The target was Centromere protein X from Rhizophagus irregularis: MPSTPSQSRRRILRRLVKSRQTNMNTDNLIYNHCKLFLQTLAQEANNEAETDNTNVVEEKHVKVALEKVLHEFQG

The starting design was an 89-residue minibinder: MSKKKSKLQKAPPKNLNDEELIEFAKFAVLMIKVASLDSEEDEDAYMELARKFRLLADNAPDDMSDEDFIRLQALADKAEKKVAKKLAQ

Structure prediction before any mutation:
């Protein structure tokens, strides 16, 4: 029964990642928090670009968005 | 006229499925690459962004596809390396 090298690597990587986790019950909370952070960052960057009358997000938009979202999510 | 642009693409909408999350993660790594770290506050912000990527990738649910999981881990690694490189300049 050969396993593919890619599947073995994925399994090893998942075990290494889980060894860094402090608590199994908190992994869904942490993931969802970080997902929400990134979703909010994306939305805020789009809002900044719209304020500049563009649909292209640039570094300046991301910079402002990142500051706003970090302030919001630190509280 | 030839130049390297620091232009970013439109970010995806709010309720991201796993594929959209990966595409946004690529977008955010690009943001780190093009970032200007003009102040200590900028440095802290981009370090925290890379930390959010590390936490996102390390806490991905077990039902995420193996492909997406590996891609998230690679993107978190890239984000950390790019921030560290910029801070060392």
């Amino acid at each position: 029964m050969p396993s593919t090298p890619s599947q073995s690597r994925r399994r090893i990587l998942r075990r290494l990642v889980k060894s860094r986790q402090t608590n199994m019950n908190t992994d869904n909370l942490i993931y969802n928090h970080c997902k929400l952070f990134l979703q909010t960052l994306a939305q805020e960057a789009n809002n900044e670009a719209e304020t500049d009358n563009t649909n292209v997000v640039e570094e300046k938009h991301v910079k402002v968005a990142l500051e706003k979202v970090l302030h919001e999510f630190q509280g | 006229m030839s130049k390297k642009k620091s232009k970013l693409q439109k970010a995806p909408p709010k309720n991201l499925n796993d594929e959209e999350l990966i595409e946004f993660a690529k977008f955010a790594v690009l943001m780190i690459k093009v970032a200007s770290l003009d102040s200590e506050e900028d440095e802290d912000a981009y370090m925290e962004l890379a930390r959010k990527f590390r936490l996102l990738a390390d806490n991905a649910p077990d039902d995420m596809s193996d492909e997406d999981f590996i891609r998230l881990q690679a993107l978190a690694d890239k984000a950390e390396k790019k921030v560290a490189k910029k801070l060392a300049q």

The site was largely helical. The binder's first two helices covered a hydrophobic surface that included target Y31, C34, F37, L38, L41, V62 and L66. Basic target residues flanked it, with R10, R14 and R20 at one end and K63 at the other, each paired with aspartate from the binder. All structures and outcomes here were computed, so statements about binding describe predicted interface quality and were never tested by experiment.

## Variant 1: positions 6 and 53

The binder bearing S to L at position 6 and F to I at position 53 was predicted to stick to the target better than the starting design. Position 6, in a loop, had no steady contact either way. In helix 2, I53 only grazed target L38, against which F53 had rested, and binder A60 lost its contact with target Y31. These contacts did not explain the gain. The variant became the incumbent, the base for further mutations.

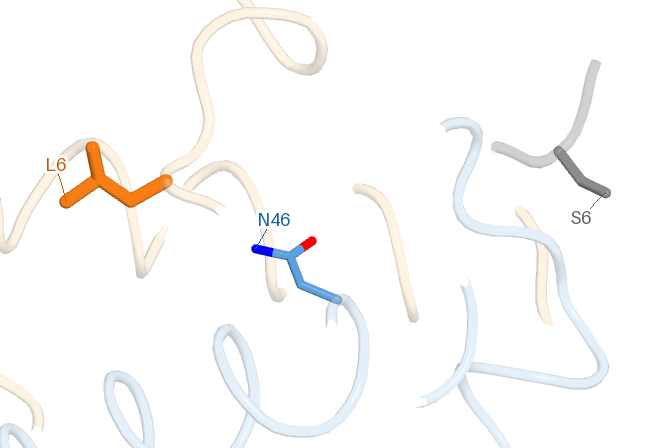
S to L at position 6 near target N46, with the old binder laid onto the new pose, the old side chain gray, the new one orange and the target residue blue. Throughout, dashed lines are the polar contacts of just the one model drawn; the text counts only contacts that most of the models share.

## Variant 2: positions 10 and 38

In this binder, K to E at position 10 and D to E at position 38 sharply reduced predicted binding. Binder K10 had no steady partner, while D38 had formed a salt bridge with target K63. Glutamate keeps that charge but reaches farther, which may have spoiled the pairing. The variant could not be placed reliably on the target, however, and the charge reversal at position 10 could also have mattered.

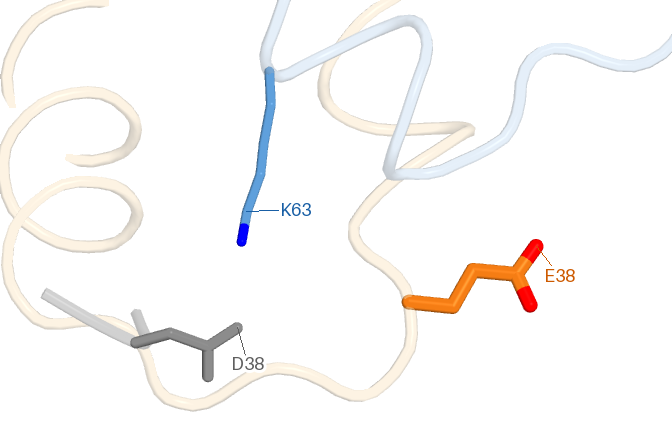
D to E at position 38 beside target K63, with the variant laid onto the earlier pose.

## Variant 3: positions 57 and 64

A to W at position 57 and M to W at position 64 left a far weaker predicted binder, with no dependable pose. Binder A57 had lightly brushed target V17, and M64 had leaned on target Y31, with a backbone hydrogen bond to target R14. There may have been too little room for one or both bulky indole rings.

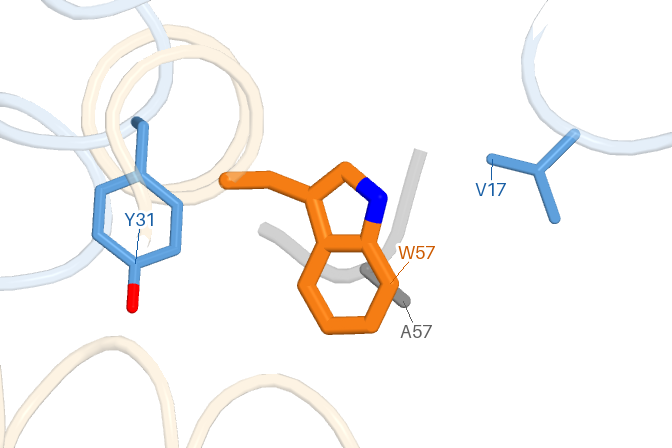
A to W at position 57, overlaid on the earlier pose with target V17 and Y31.

## Variant 4: positions 41 and 46

With E to D at position 41 and Y to V at position 46, the binder was expected to bind much worse, and its placement was uncertain. Both positions lay in helix 2, but only Y46 had a steady partner, target L66. Valine is much shorter than tyrosine and less suited to a helix, making it the likelier cause, though it was not tested alone.

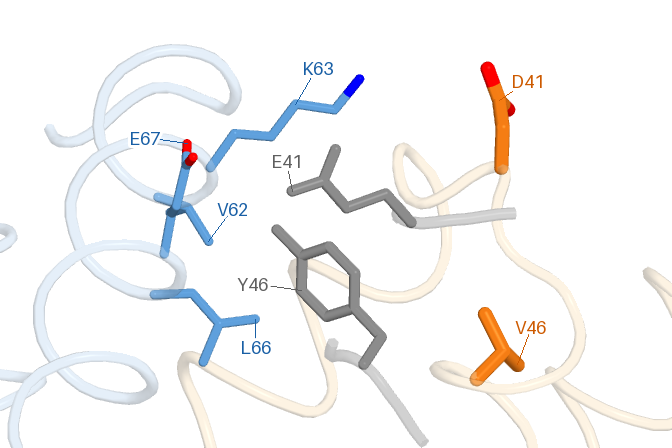
Y to V at position 46 and E to D at position 41, overlaid on the earlier pose with target V62, K63, L66 and E67.

## Variant 5: position 31

The modelled complex with M to V at position 31 was likely about as tight as the incumbent's. From helix 1, methionine had reached target L41 and V62, whereas the shorter valine reached only V62. The contact with L41 therefore seemed dispensable at this position. The incumbent kept M31.

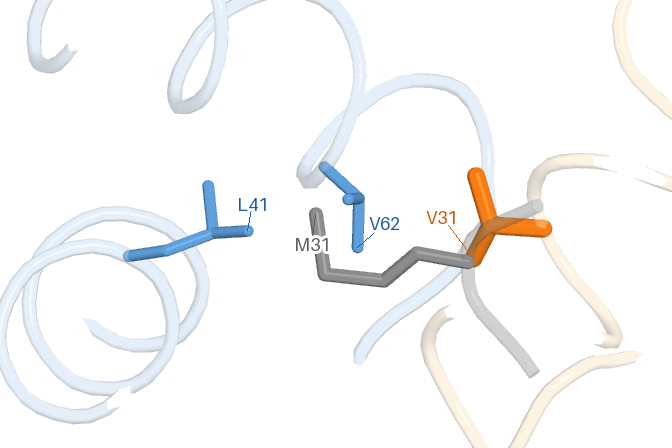
M to V at position 31 with target L41 and V62.

## Variant 6: positions 45 and 61

Within the binder, A to V at position 45 and P to V at position 61 greatly decreased predicted affinity, and no trustworthy pose emerged. Binder A45 had sat against target L66, and P61 against target Y31. A branched side chain may have crowded the first contact, or losing proline's rigid ring may have loosened the loop after helix 2.

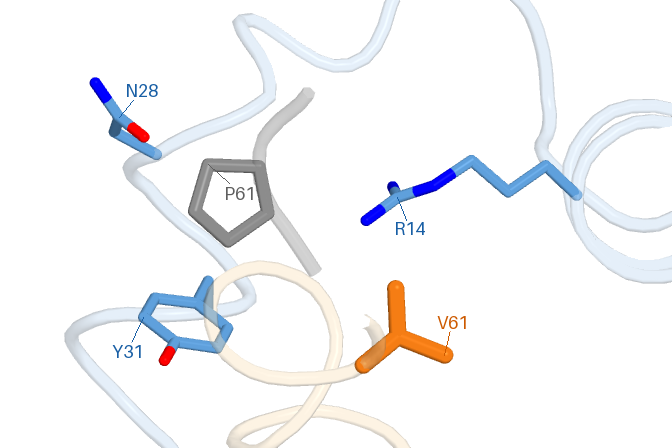
P to V at position 61, overlaid on the earlier pose with target R14, N28 and Y31.

## Variant 7: position 56

The binder bearing L to K at position 56 was predicted to stick far worse than the incumbent and could not be positioned with confidence. In helix 2, L56 had nestled among target Y31, C34 and K35. Lysine probably brought a charge into a largely nonpolar contact, next to the already positive K35. As the only mutation, it accounted for the loss.

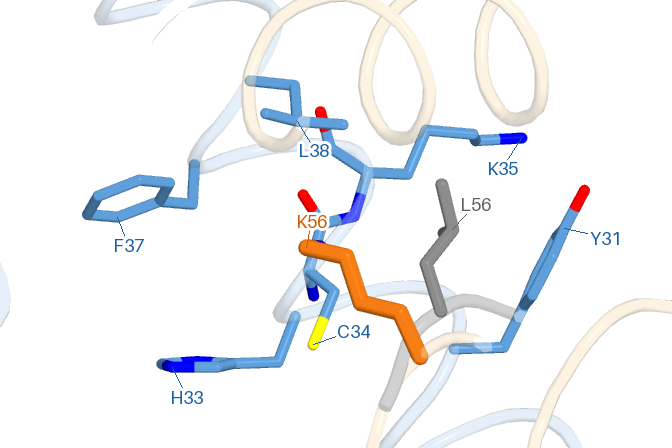
L to K at position 56, overlaid on the earlier pose with target Y31, H33, C34, K35, F37 and L38.

## Variant 8: positions 18 and 82

In this binder, D to Q at position 18 and K to L at position 82 boosted predicted binding. In helix 1, D18 had just grazed target Y31, and Q18 had no steady contact. Position 82, in helix 3, had none before or after. The contacts offered no explanation, although an indirect effect on helix stability was possible. Both mutations were carried forward in the new incumbent.

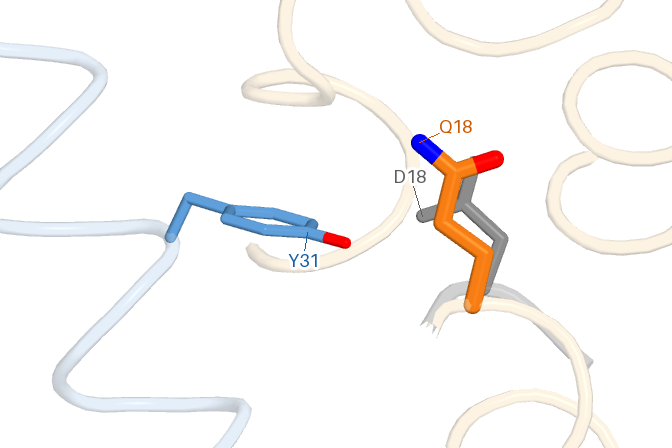
D to Q at position 18 with target Y31.

## Variant 9: position 46

Y to L at position 46 left a weaker predicted binder. The tyrosine had lain across target V62 and L66, and leucine held neither steadily. Together with the earlier valine variant, this suggested that hydrophobicity alone was insufficient and that the position needed the reach of the aromatic ring.

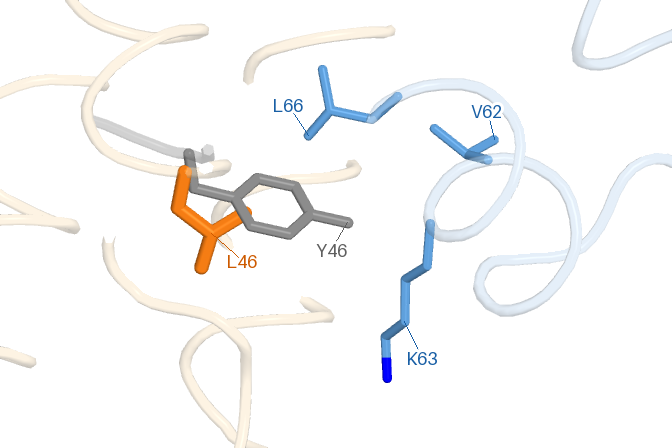
Y to L at position 46 with target V62, K63 and L66.

## Variant 10: positions 36 and 89

Given S to A at position 36 and Q to R at position 89, the binder was expected to bind worse. Its loop residue S36 had made backbone hydrogen bonds with target E59 and K63, and its side chain also bonded to E59. Alanine, which lacks the hydroxyl, kept none of these. That loss was the more plausible cause, since position 89 had no steady contact in either form, but the two mutations were not separated.

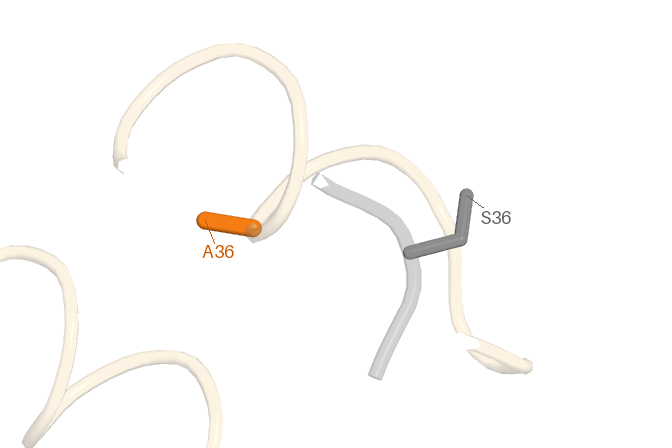
S to A at position 36, with the old binder laid onto the new pose and no target residue close enough to draw.

## Variant 11: position 64

The computed complex with M to D at position 64 was likely no tighter or looser than the incumbent's. Aspartate only skimmed target Y31, on which methionine had rested. Elsewhere, binder Q18 gained a hydrogen bond to target Y31, binder F27 replaced L8 against target V57, and binder D58 lost a backbone hydrogen bond with target Q21. These shifts may have offset one another. M64 was retained.

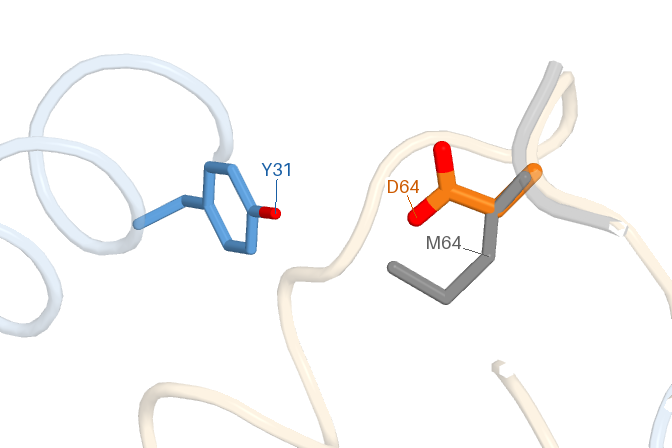
M to D at position 64 with target Y31.

## Variant 12: position 24

Within the binder, the change of F to L at position 24 increased predicted affinity. This helix 1 position stayed against target L38 and exchanged target A42 for Q39. Binder L8 lost its contact with target V57, as did binder F69 with target V17. The smaller side chain may have let the helix settle more comfortably against the target. This variant became the incumbent.

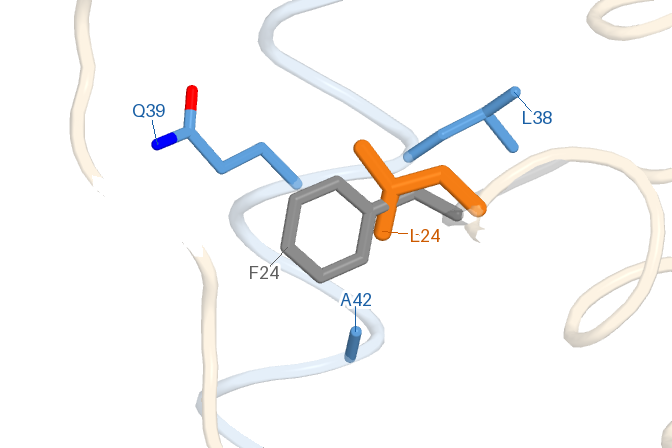
F to L at position 24 with target L38, Q39 and A42.

## Variant 13: positions 16 and 59

The binder bearing L to V at position 16 and N to G at position 59 was predicted to stick about as well as the incumbent. Binder L16 had lain against target K35 and Q39, while valine scarcely reached K35. Binder N59 had met target I30 and Y31, while glycine only brushed target Q21 and Y31. Both positions apparently tolerated trimming, but neither mutation was kept.

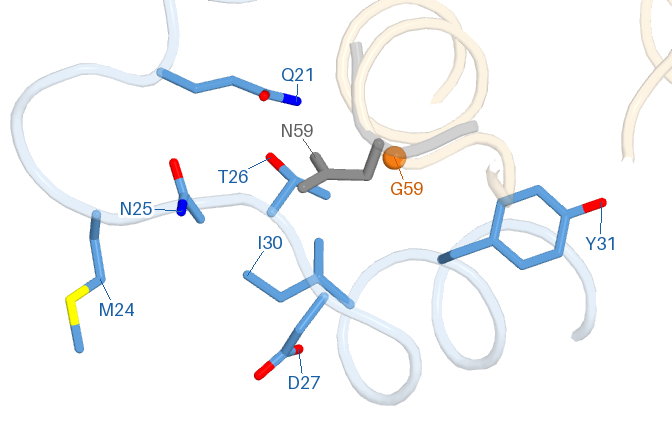
N to G at position 59 with target Q21, M24, N25, T26, D27, I30 and Y31.

## Variant 14: position 66

In this binder, D to H at position 66 did not appreciably alter predicted binding. In helix 3, D66 had rested against target R10 and formed a salt bridge with it, whereas histidine had no steady partner. Salt bridges open to water often contribute little net energy, which may have been true here. The incumbent stood.

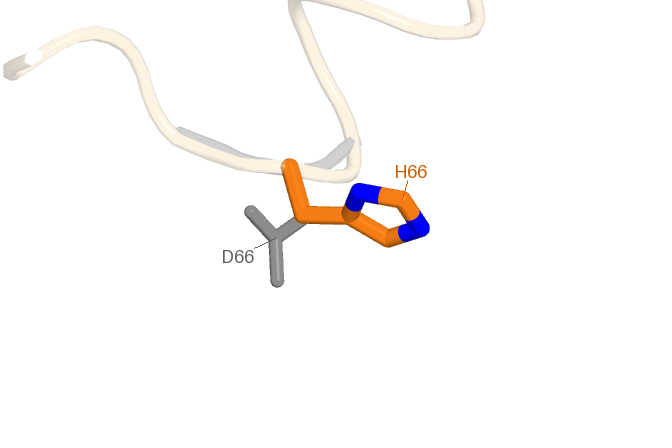
D to H at position 66, with the old binder laid onto the new pose and no target residue near enough to show.

## Variant 15: positions 24 and 59

L to H at position 24 and N to M at position 59 left a roughly equal predicted binder. H24 kept target Q39 but lost L38, while M59 kept target I30 and Y31 and added D27. Binder K52 also reached target C34, and target K18 gained a backbone hydrogen bond with binder A60 and a salt bridge with binder D62. These additions may have balanced the lost hydrophobic contact. The pair was not adopted.

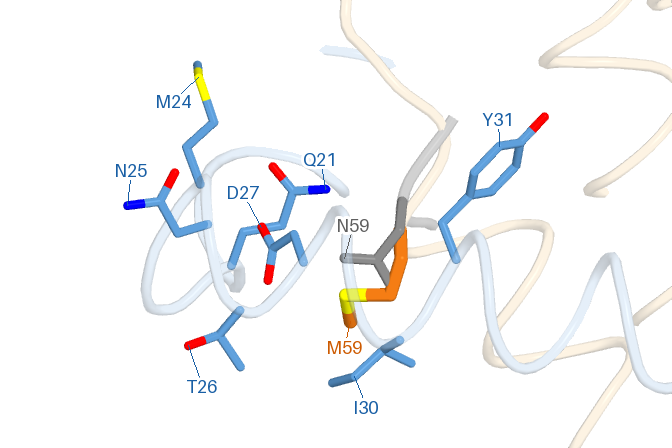
N to M at position 59 with target Q21, M24, N25, T26, D27, I30 and Y31.

## Variant 16: positions 8 and 69

With L to F at position 8 and F to V at position 69, the binder was expected to bind worse. F8 kept the contact with target A42 and added a backbone hydrogen bond with target N46. In helix 3, F69 had spanned target R10, L13 and R14, but valine only grazed R14. Binder D42 and A60 also stopped resting against target K63 and Y31, respectively. Losing the ring, which suits leucine and the nonpolar stems of arginines, was the likelier cause, though it was not isolated.

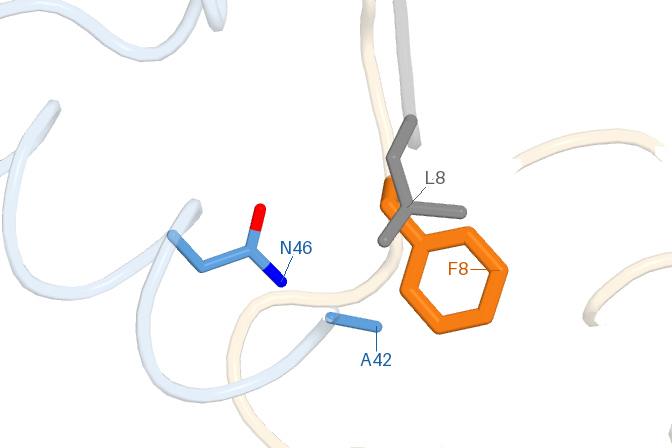
L to F at position 8 with target A42 and N46.

## Variant 17: positions 61 and 63

The modelled complex with P to A at position 61 and D to K at position 63 was likely far looser than the incumbent's, and its arrangement was unreliable. Binder P61 had touched target Y31 and made a backbone hydrogen bond with target R14, while D63 had no steady contact. This second large loss on replacing P61 suggested that proline shaped the loop, although adding positive charge near the target's arginines could also have hurt.

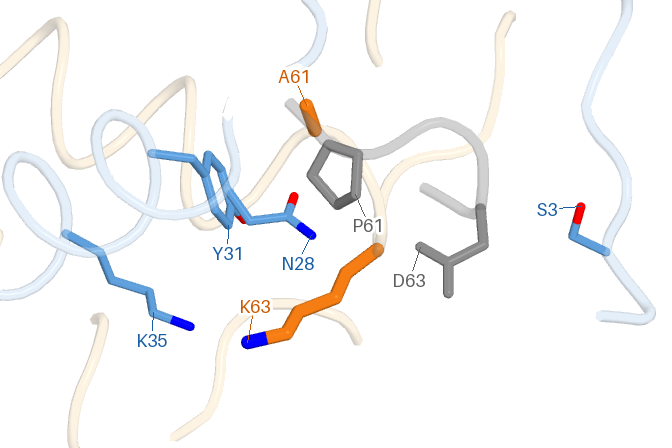
P to A at position 61 and D to K at position 63, overlaid on the earlier pose with target S3, N28, Y31 and K35.

## Variant 18: positions 11 and 73

Within the binder, A to Y at position 11 and Q to N at position 73 decreased predicted affinity. Binder A11 had fitted against target Q43, whereas tyrosine only brushed target N46. The shorter N73 lost glutamine's faint contacts with target V17 and R20. Binder V34 gained target E59 as a partner, and binder A60 stopped leaning on target Y31. Tyrosine may have been too large for its loop position, but either mutation could have been responsible.

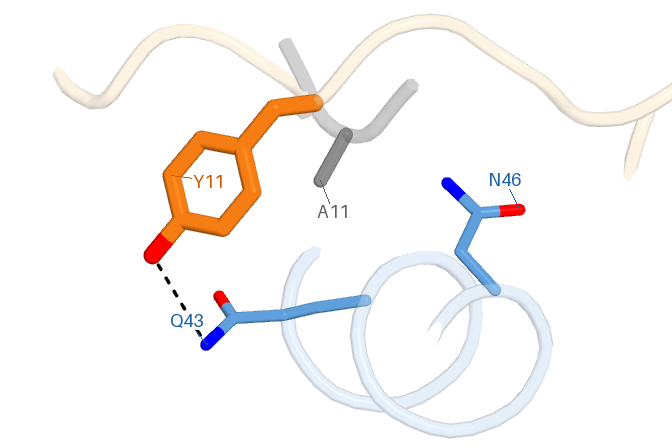
A to Y at position 11 with target Q43 and N46.

## Variant 19: positions 49 and 52

The binder bearing L to V at position 49 and K to F at position 52 was predicted to stick far worse than the incumbent, with no credible placement. In helix 2, L49 had met target L41, and K52 had lain along target F37 while hydrogen bonding to target H33. Valine has less reach than leucine, and phenylalanine cannot make lysine's hydrogen bond, so either could have undermined this central stretch.

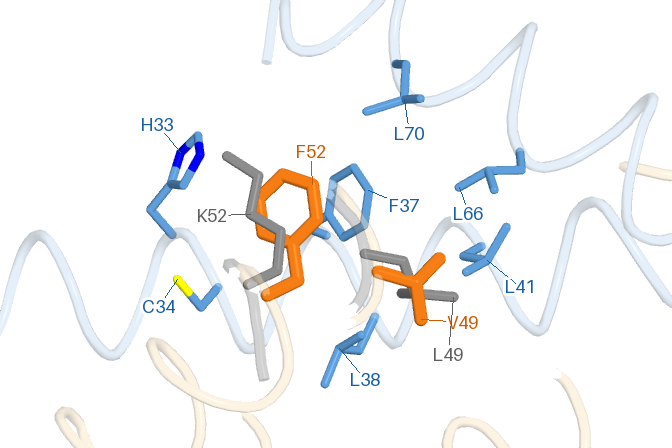
K to F at position 52 and L to V at position 49, overlaid on the earlier pose with target H33, C34, F37, L38, L41, L66 and L70.

## The best design

Variant 12 was the best overall: MSKKKLKLQKAPPKNLNQEELIELAKFAVLMIKVASLDSEEDEDAYMELARKIRLLADNAPDDMSDEDFIRLQALADKAEKLVAKKLAQ

It carried L6, Q18, L24, I53 and L82, and was predicted to bind far better than the start, with a confidently modelled interface. In this complex, binder L6 lay against target V57 and shared a backbone-to-backbone hydrogen bond with it, while binder L24 and I53 both met target L38.

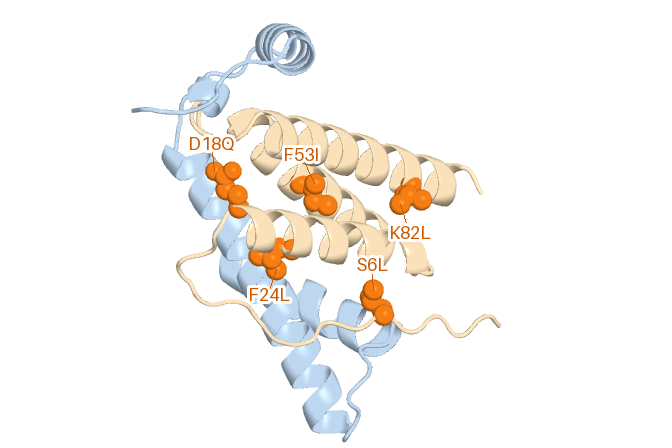
The whole final complex, with the target pale blue, the binder pale orange and side chains that differ from the start as orange spheres.

## What the target wanted

The predictions favored a binder whose helix 2 presented well-fitted hydrophobic side chains. The clearest cases were leucine at position 56, against target Y31, C34 and K35, and tyrosine at 46, across target V62 and L66. A charge at the first or a shorter side chain at the second was best avoided. In helix 1, leucine was favored over phenylalanine at 24, beside target L38 and Q39.

Less certainly, because the evidence came from paired mutations, the predictions favored keeping binder L49 and K52 in the center, P61 in the loop, F69 against target R10, L13 and R14, and the polar S36 and acidic D38 toward target E59 and K63. Variants that enlarged the binder's alanines at 11, 45 or 57 all fared worse. Binder positions 16, 31, 59, 64 and 66 accepted at least one substitution with little predicted change.